The target is a DUF3052 domain-containing protein from Actinomycetes, possibly one domain of a longer chain: MSATAGQAQSERSLAERLGFKASQVVQEIGYDDDCDEELRRSIEAVIGGELVDEDYEDVVDVVVLWWRDEDGDLVDGLVEARTSLADGGHIWLLTPKVGREGHVEPSDIGESAPTAGLSQTSSMSAAQDWSGTRLVAPKVRR

The starting design is a 94-residue minibinder: NYFRLRVDIEELKEALRERLRDEPGLSEEEIERKVEFFVEQFQEFLRENGYVSFKSLRRFVRKVVRGMEGLSSPFKFRLQFRILRFLREVAARQ

Folding the sequences together gives this model.
């Protein structure tokens, strides 16, 4: 779309800054009314399709996991989130920022990710109220 | 954030049955017991909270599903989100 392409040339979208690419299959887990709709729309615009939900049973390139402290054991959540990931895929773990209800301490993420067999590769502000942590499986597991 | 949630109880029961049937090894009797457990807890929750939020629904569903016996942790994890999606769809129709 030429008008949209012109805007994309002048600024990077939220999804582009998080590294989303056209034609990726992105699974969304944990969506609720506290999620950031602008980020969701940005992701869908970049990948050229809708996010798939928890019922999607095929391989995905990225999992977007909206996780609040009250959602349960983070290790269990991460293990489940990686179940459908393609080789080379990753999880964007989205957690409420400090001061927000459901905030997840970075140290808890740092402890849980290795236990789930994942390594953190980056961390950034994903949206106004949400921190993002990018998690990948190591090439070799012991 | 807060709203009244009206749910057809028979619709809720069928939604729960459909989702629980995905767990291999559950008998129909076990499924019905879990359905009844959830519905009893849900009706009490609505009585105690005349208005609800999706946050309160999420906490409720997680608590009840975690308390279900005979289900694997991976199944419980997905079940809670499947039930929440159903409730969100019901709320959207109101």
């Amino acid at each position: 779309m030429s008008a949209t392409a012109g805007q994309a040339q002048s600024e990077r979208s939220l999804a582009e800054r998080l590294g989303f690419k056209a034609s990726q299959v992105v699974q969304e887990i944990g969506y609720d009314d506290d999620c950031d709709e602008e980020l969701r729309r940005s992701i869908e615009a970049v990948i050229g399709g809708e996010l798939v939900d928890e019922d999607y049973e095929d391989v995905v390139d990225v999992v977007v996991l909206w996780w609040r402290d009250e959602d349960g054991d983070l290790v269990d959540g991460l293990v489940e989130a990686r179940t459908s990931l393609a080789d080379g895929g990753h999880i964007w773990l989205l957690t409420p920022k400090v001061g927000r209800e459901g905030h997840v301490e970075p140290s808890d993420i740092g402890e849980s990710a290795p236990t789930a067999g994942l390594s953190q590769t980056s961390s950034m502000s994903a949206a106004q109220d949400w921190s993002g942590t990018r998690l990948v499986a190591p090439k070799v597991r012991r | 954030n807060y709203f009244r949630l009206r749910v057809d109880i028979e619709e809720l029961k069928e939604a729960l049955r459909e989702r629980l049937r995905d767990e291999p090894g559950l008998s129909e009797e076990e499924i019905e017991r879990k359905v009844e457990f959830f519905v009893e807890q849900f009706q009490e929750f609505l009585r105690e909270n005349g208005y609800v939020s999706f946050k309160s629904l999420r906490r409720f569903v997680r608590k009840v599903v975690r308390g279900m016996e005979g289900l694997s942790s991976p199944f419980k994890f997905r079940l809670q989100f499947r039930i929440l999606r159903f409730l969100r769809e019901v709320a959207a129709r109101q």

The site is strongly acidic. The target's loops supply Asp32, Asp33, Asp34, Asp53, Glu54 and Asp55, its helices add Glu70, Asp71, Asp76 and Glu80, and Ile29 and Trp67 offer some nonpolar surface. The binder faces it with helix 3 (positions 54 to 62 at the interface) and helix 4 (73 to 88). All structures and outcomes here are model predictions, untested by experiment. Each trial makes one substitution in the binder and is compared with the baseline, the best design so far.

The first trial is Gln80→Tyr, in helix 4, where the glutamine only grazes target Asp71. The variant underperforms in silico. The tyrosine hydrogen-bonds to Asp71, but binder Arg88 stops packing against target Asp32, so the new bond may not repay adjustments elsewhere.

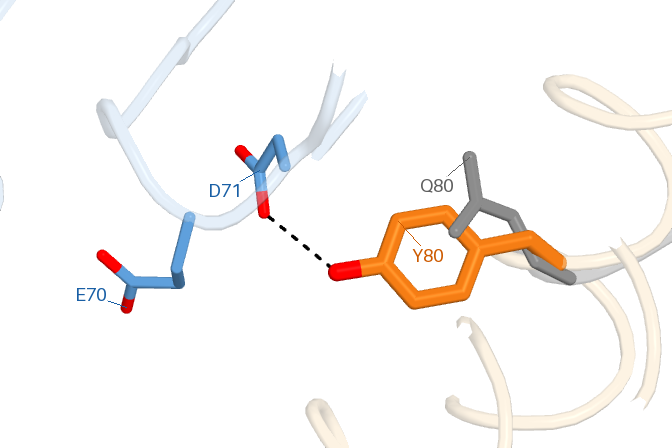
Gln80→Tyr beside target Glu70 and Asp71, with the old side chain in gray, the new one in orange and target residues in blue. These views use one predicted model apiece and draw its polar contacts as dashes; the description keeps to bonds found in a majority of the models.

In helix 3, Phe54→Ser replaces a ring that rests against target Asp33. The substitution is predicted to be advantageous and joins the baseline. Serine hydrogen-bonds to Asp33, and a small hydroxyl plausibly suits this carboxylate better than a hydrophobic ring does.

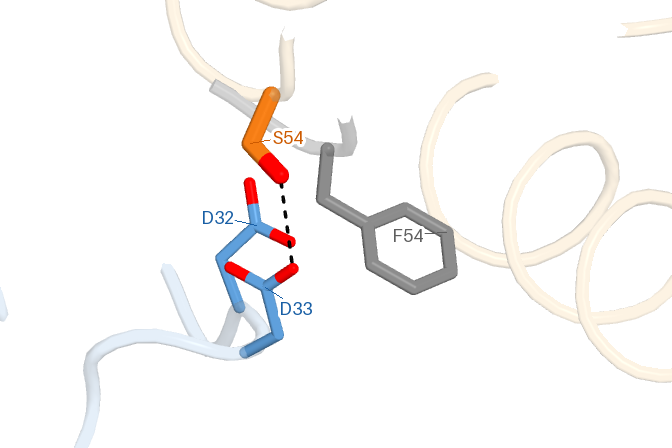
Phe54→Ser with target Asp32 and Asp33.

Arg88→Asn alters a helix 4 residue that packs against target Asp32 and forms a salt bridge with it. The variant scores far below the baseline. No reliable binding arrangement emerges, which suggests that the arginine's reach and charge help to anchor the binder.

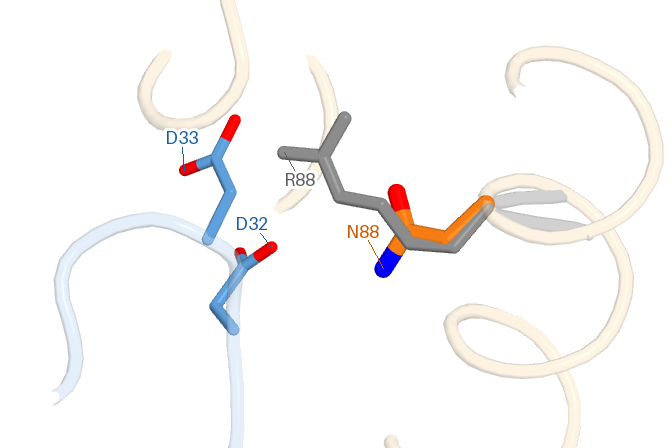
Arg88→Asn near target Asp32 and Asp33, with the variant superimposed on the earlier design's pose.

Binder Arg58, in helix 3, forms salt bridges with target Asp32, Glu70 and Asp71 while lying against the like-charged target Arg68. Arg58→Phe is computed to be unfavorable. The binder settles in a different position, with the ring just brushing target Asp76 and Glu80, probably because a neutral ring cannot hold the acidic cluster.

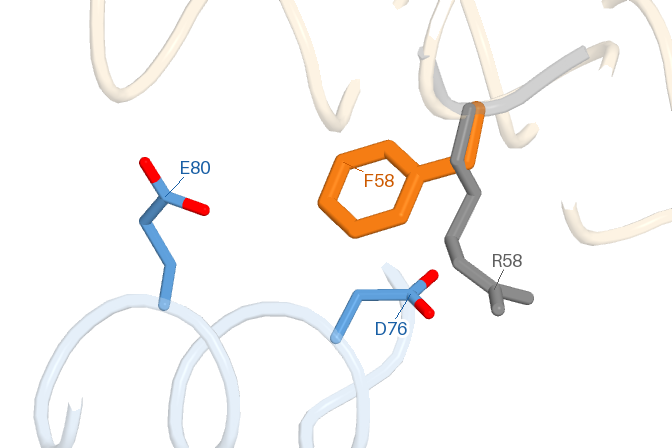
Arg58→Phe with target Asp76 and Glu80, the old binder superimposed on the new pose.

Arg58→Lys keeps a positive charge among the same target acids. It is predicted to be severely damaging. Lysine pairs with target Asp32 and Asp34 but not Glu70 or Asp71, and binder Lys55 and Arg59 also lose their packing on Glu70. Charge alone seems insufficient: arginine's broad guanidinium group can span carboxylates that a single amino group may not.

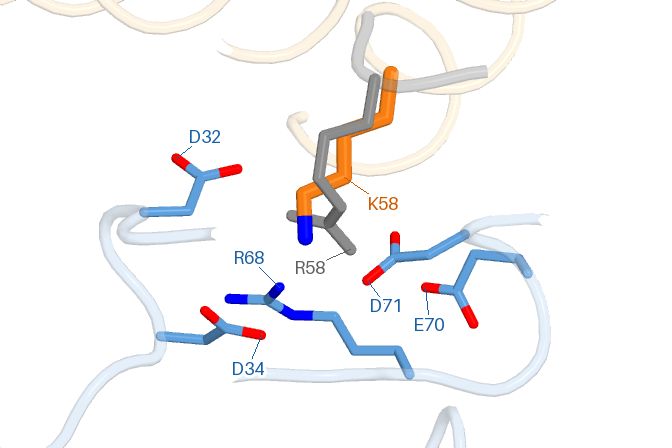
Arg58→Lys among target Asp32, Asp34, Arg68, Glu70 and Asp71.

Arg85→Glu reverses the charge of a helix 4 residue that forms a salt bridge with target Glu54. The design underperforms by a wide margin in silico. The glutamate finds no stable partner and the binding arrangement changes, consistent with repulsion from the acidic loop.

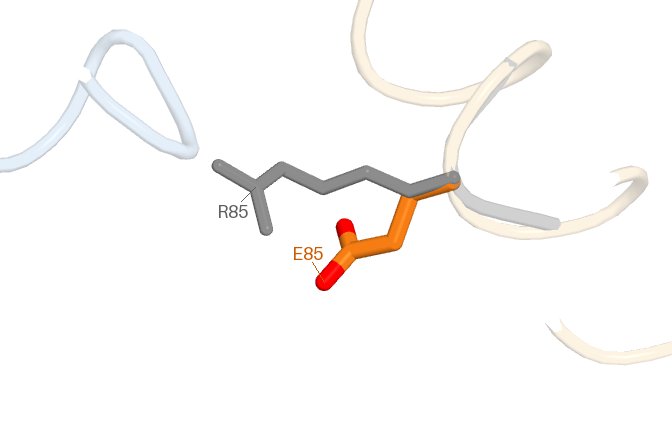
Arg85→Glu, with the old binder superimposed on the new pose and no target residue near enough to draw.

Ser73→Gly removes a helix 4 side chain that makes only glancing contact with target Glu80. This variant scores far above the baseline and replaces it. The glycine merely skims target Asp76, while binder Ser54 switches its hydrogen bond to target Asp32 and binder Arg59 gains a salt bridge to target Glu70. Extra room or backbone freedom may let the helices seat better, though the local contacts do not explain so large a gain.

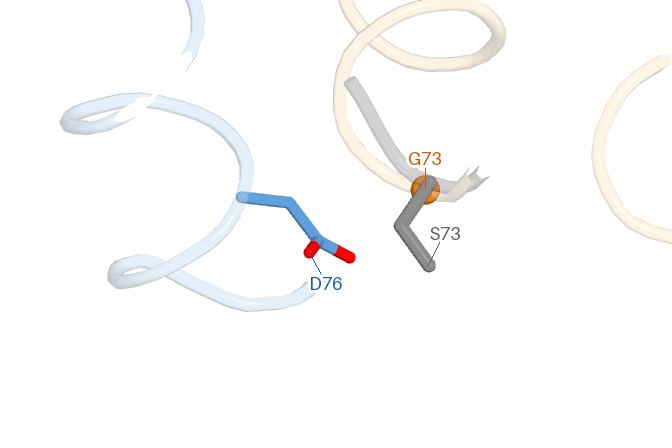
Ser73→Gly near target Asp76, with the old binder superimposed on the new pose.

In helix 4, binder Arg78 forms a salt bridge with target Glu80 and hydrogen-bonds to the backbone of target Glu54 and Tyr56. Arg78→Lys is predicted to be tolerated, with no clear gain, so the baseline stands. Lysine keeps the salt bridge and gives up the backbone bonds, which appear dispensable.

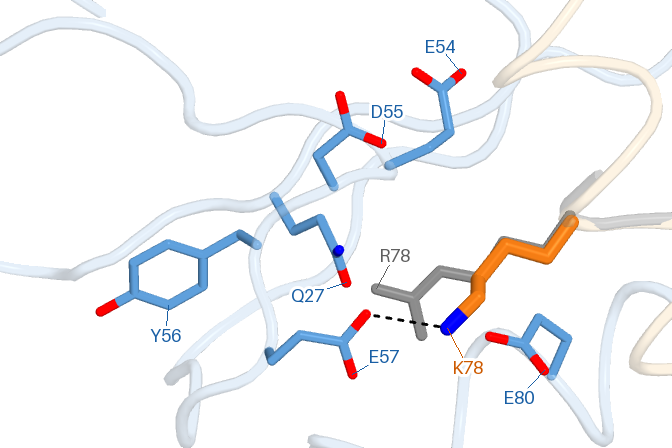
Arg78→Lys with target Gln27, Glu54, Asp55, Tyr56, Glu57 and Glu80.

Gln80→Glu changes an amide that now hydrogen-bonds to the backbone of target Asp71. The result is computed to be strongly unfavorable. The glutamate makes no lasting contact, and salt bridges from binder Arg58 to target Asp71 and from binder Arg59 to target Glu70 and Glu101 disappear. The likely cause is that a hydrogen-bond donor has become a negative charge beside an acidic surface.

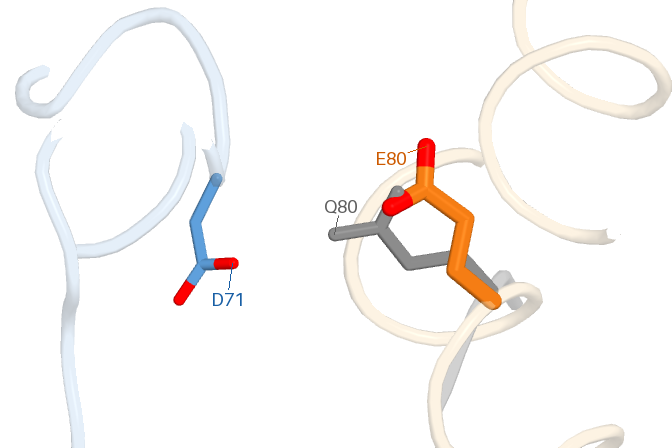
Gln80→Glu beside target Asp71.

Binder Pro74, early in helix 4, lies against target Asp76, Val79 and Glu80. With Pro74→Gln, the design scores well below the baseline. Of those partners only Glu80 remains, suggesting that the longer side chain fits poorly against this target helix.

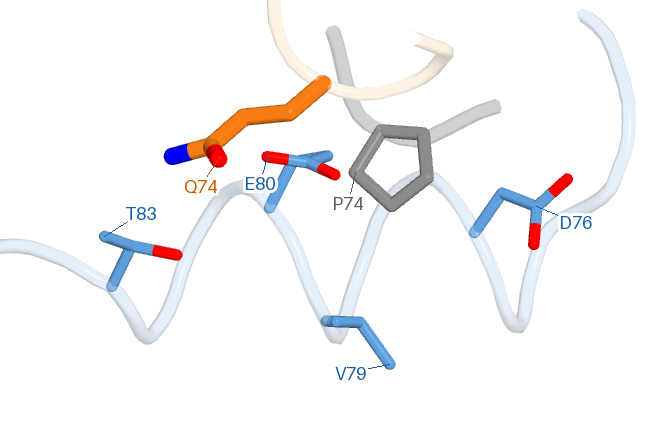
Pro74→Gln with target Asp76, Val79, Glu80 and Thr83.

Phe77→Val shrinks a helix 4 residue that sits against target Leu65, Trp67, Gly77 and Glu80. The variant outperforms the baseline in silico and is carried forward. Valine gives up Leu65, keeps the other partners and adds target Asp76, while binder Ser54 returns to target Asp33. A compact hydrophobic group may nestle here more easily than a ring.

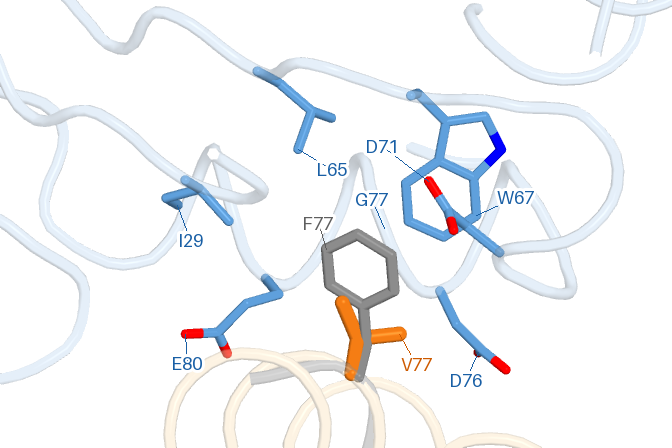
Phe77→Val among target Ile29, Leu65, Trp67, Asp71, Asp76, Gly77 and Glu80.

Pro74→Ser revisits the proline, still in contact with target Asp76, Val79 and Glu80. The variant scores about level with the baseline, and proline stays. Serine retains Val79 and Glu80. Set beside the glutamine result, this suggests that small size matters more than the proline ring, although the two were tried in different baselines.

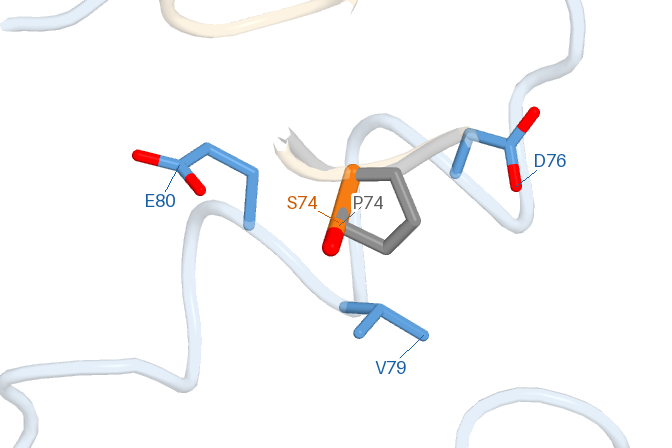
Pro74→Ser with target Asp76, Val79 and Glu80.

Phe81→Ala removes a helix 4 ring that contacts target Ile29, Gly30, Glu54, Trp67 and Asp71. The substitution is predicted to be damaging. Alanine reaches only Glu54, presumably leaving the nonpolar patch of Ile29 and Trp67 poorly covered.

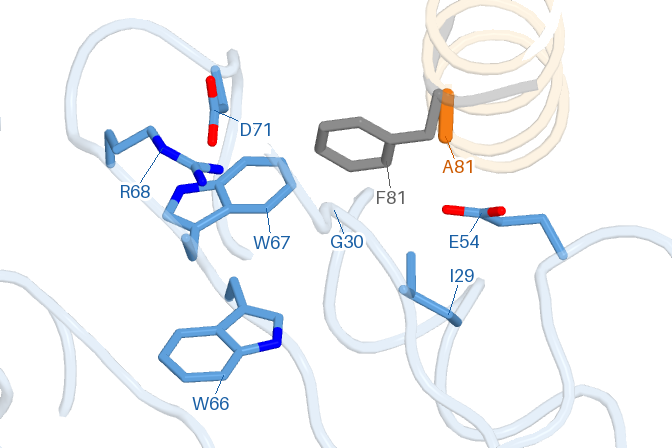
Phe81→Ala with target Ile29, Gly30, Glu54, Trp66, Trp67, Arg68 and Asp71.

Binder Arg62, in helix 3, hydrogen-bonds to the backbone of target Asp71 and leans on Asp71 and Gly72. Arg62→Ala is computed to be roughly neutral and is not retained. Alanine scarcely reaches target Glu70 and Asp71, so the arginine's contacts, which include no salt bridge, seem to add little.

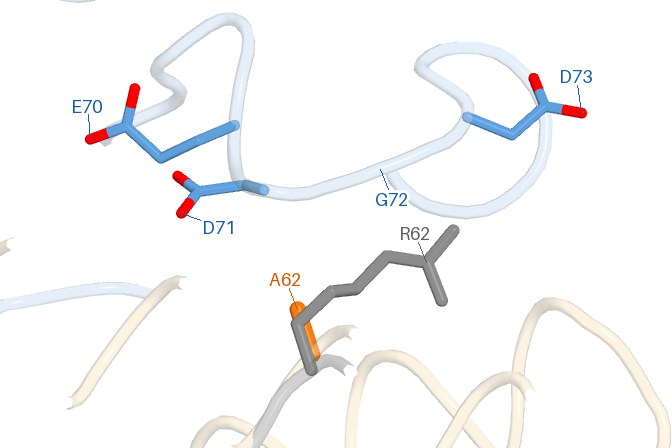
Arg62→Ala near target Glu70, Asp71, Gly72 and Asp73.

Arg78→Leu removes the charge from a residue paired with target Glu80 and hydrogen-bonded to the backbone of target Glu54. The change is predicted to be tolerated, leaving the baseline as it is. Leucine packs against both glutamates, and binder Arg82 takes over the backbone bond, which may offset the loss.

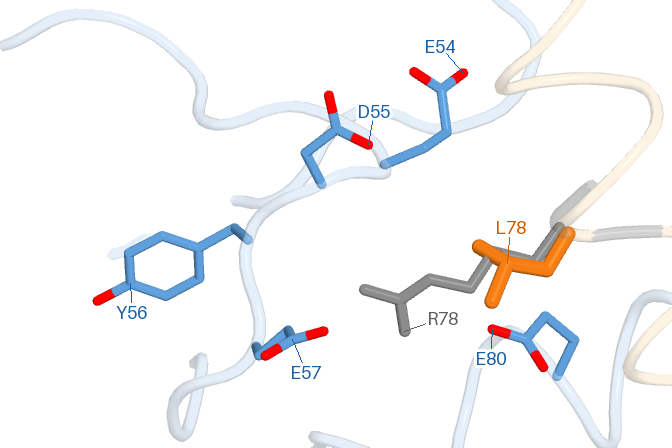
Arg78→Leu with target Glu54, Asp55, Tyr56, Glu57 and Glu80.

Arg58→Leu returns to the helix 3 arginine, which now forms salt bridges with target Asp32, Asp34 and Glu70. The variant scores far below the baseline. Leucine makes only faint contact with target Glu70 and Asp71, and binder Arg85 loses its salt bridge to target Asp55. As with phenylalanine, a nonpolar group probably leaves the clustered carboxylates uncompensated.

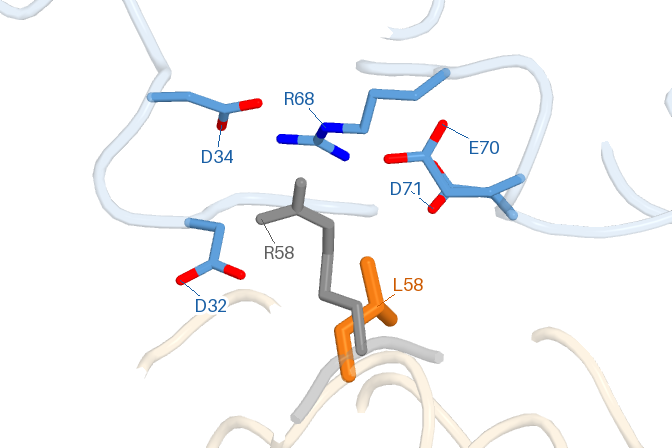
Arg58→Leu among target Asp32, Asp34, Arg68, Glu70 and Asp71.

Arg59→Gln changes the neighboring residue, which packs against target Glu70 without a salt bridge. In silico it makes no appreciable difference, and arginine remains. Glutamine packs against the same glutamate, so charge appears unnecessary here.

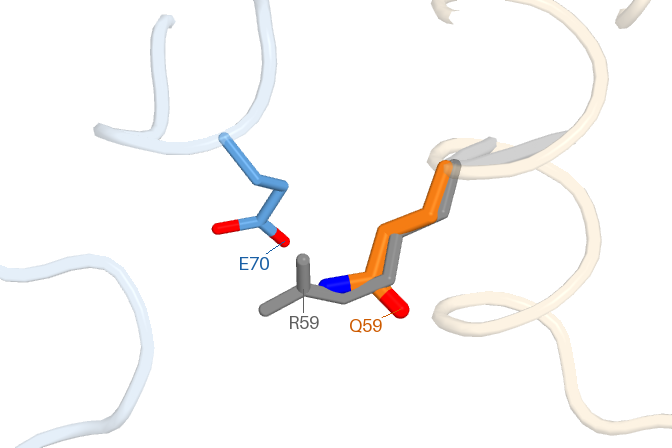
Arg59→Gln beside target Glu70.

The best design overall carries Phe54→Ser/Ser73→Gly/Phe77→Val. It scores far above the starting design, and its interface is predicted with confidence. Its sequence is: NYFRLRVDIEELKEALRERLRDEPGLSEEEIERKVEFFVEQFQEFLRENGYVSSKSLRRFVRKVVRGMEGLSGPFKVRLQFRILRFLREVAARQ

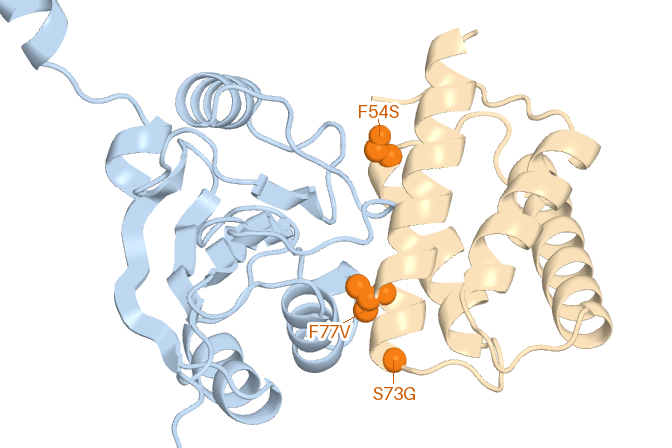
The final complex, with the target in pale blue, the binder in pale orange and side chains that differ from the start as orange spheres.

Against this target, the predictions favor arginines placed where they meet the acidic loops: binder Arg58 among target Asp32, Asp34 and Glu70, Arg85 at target Asp53, Glu54 and Asp55, and Arg88 beside target Tyr31 and Asp32. At binder position 58 even lysine falls short, whereas positions 59, 62 and 78 each tolerate losing their charge. The predictions also favor the large ring of binder Phe81 over target Ile29 and Trp67, a small hydroxyl at binder 54, and the neutral amide of binder Gln80 near target Asp71. Where helix 4 meets the target helix bearing Asp76 and Glu80, compact residues do best: glycine at 73, proline or serine at 74 and valine at 77. The changes to avoid in the binder are negative charge at 80 or 85, tyrosine at 80, a long side chain at 74, and replacement of Arg58 or shortening of Phe81 or Arg88.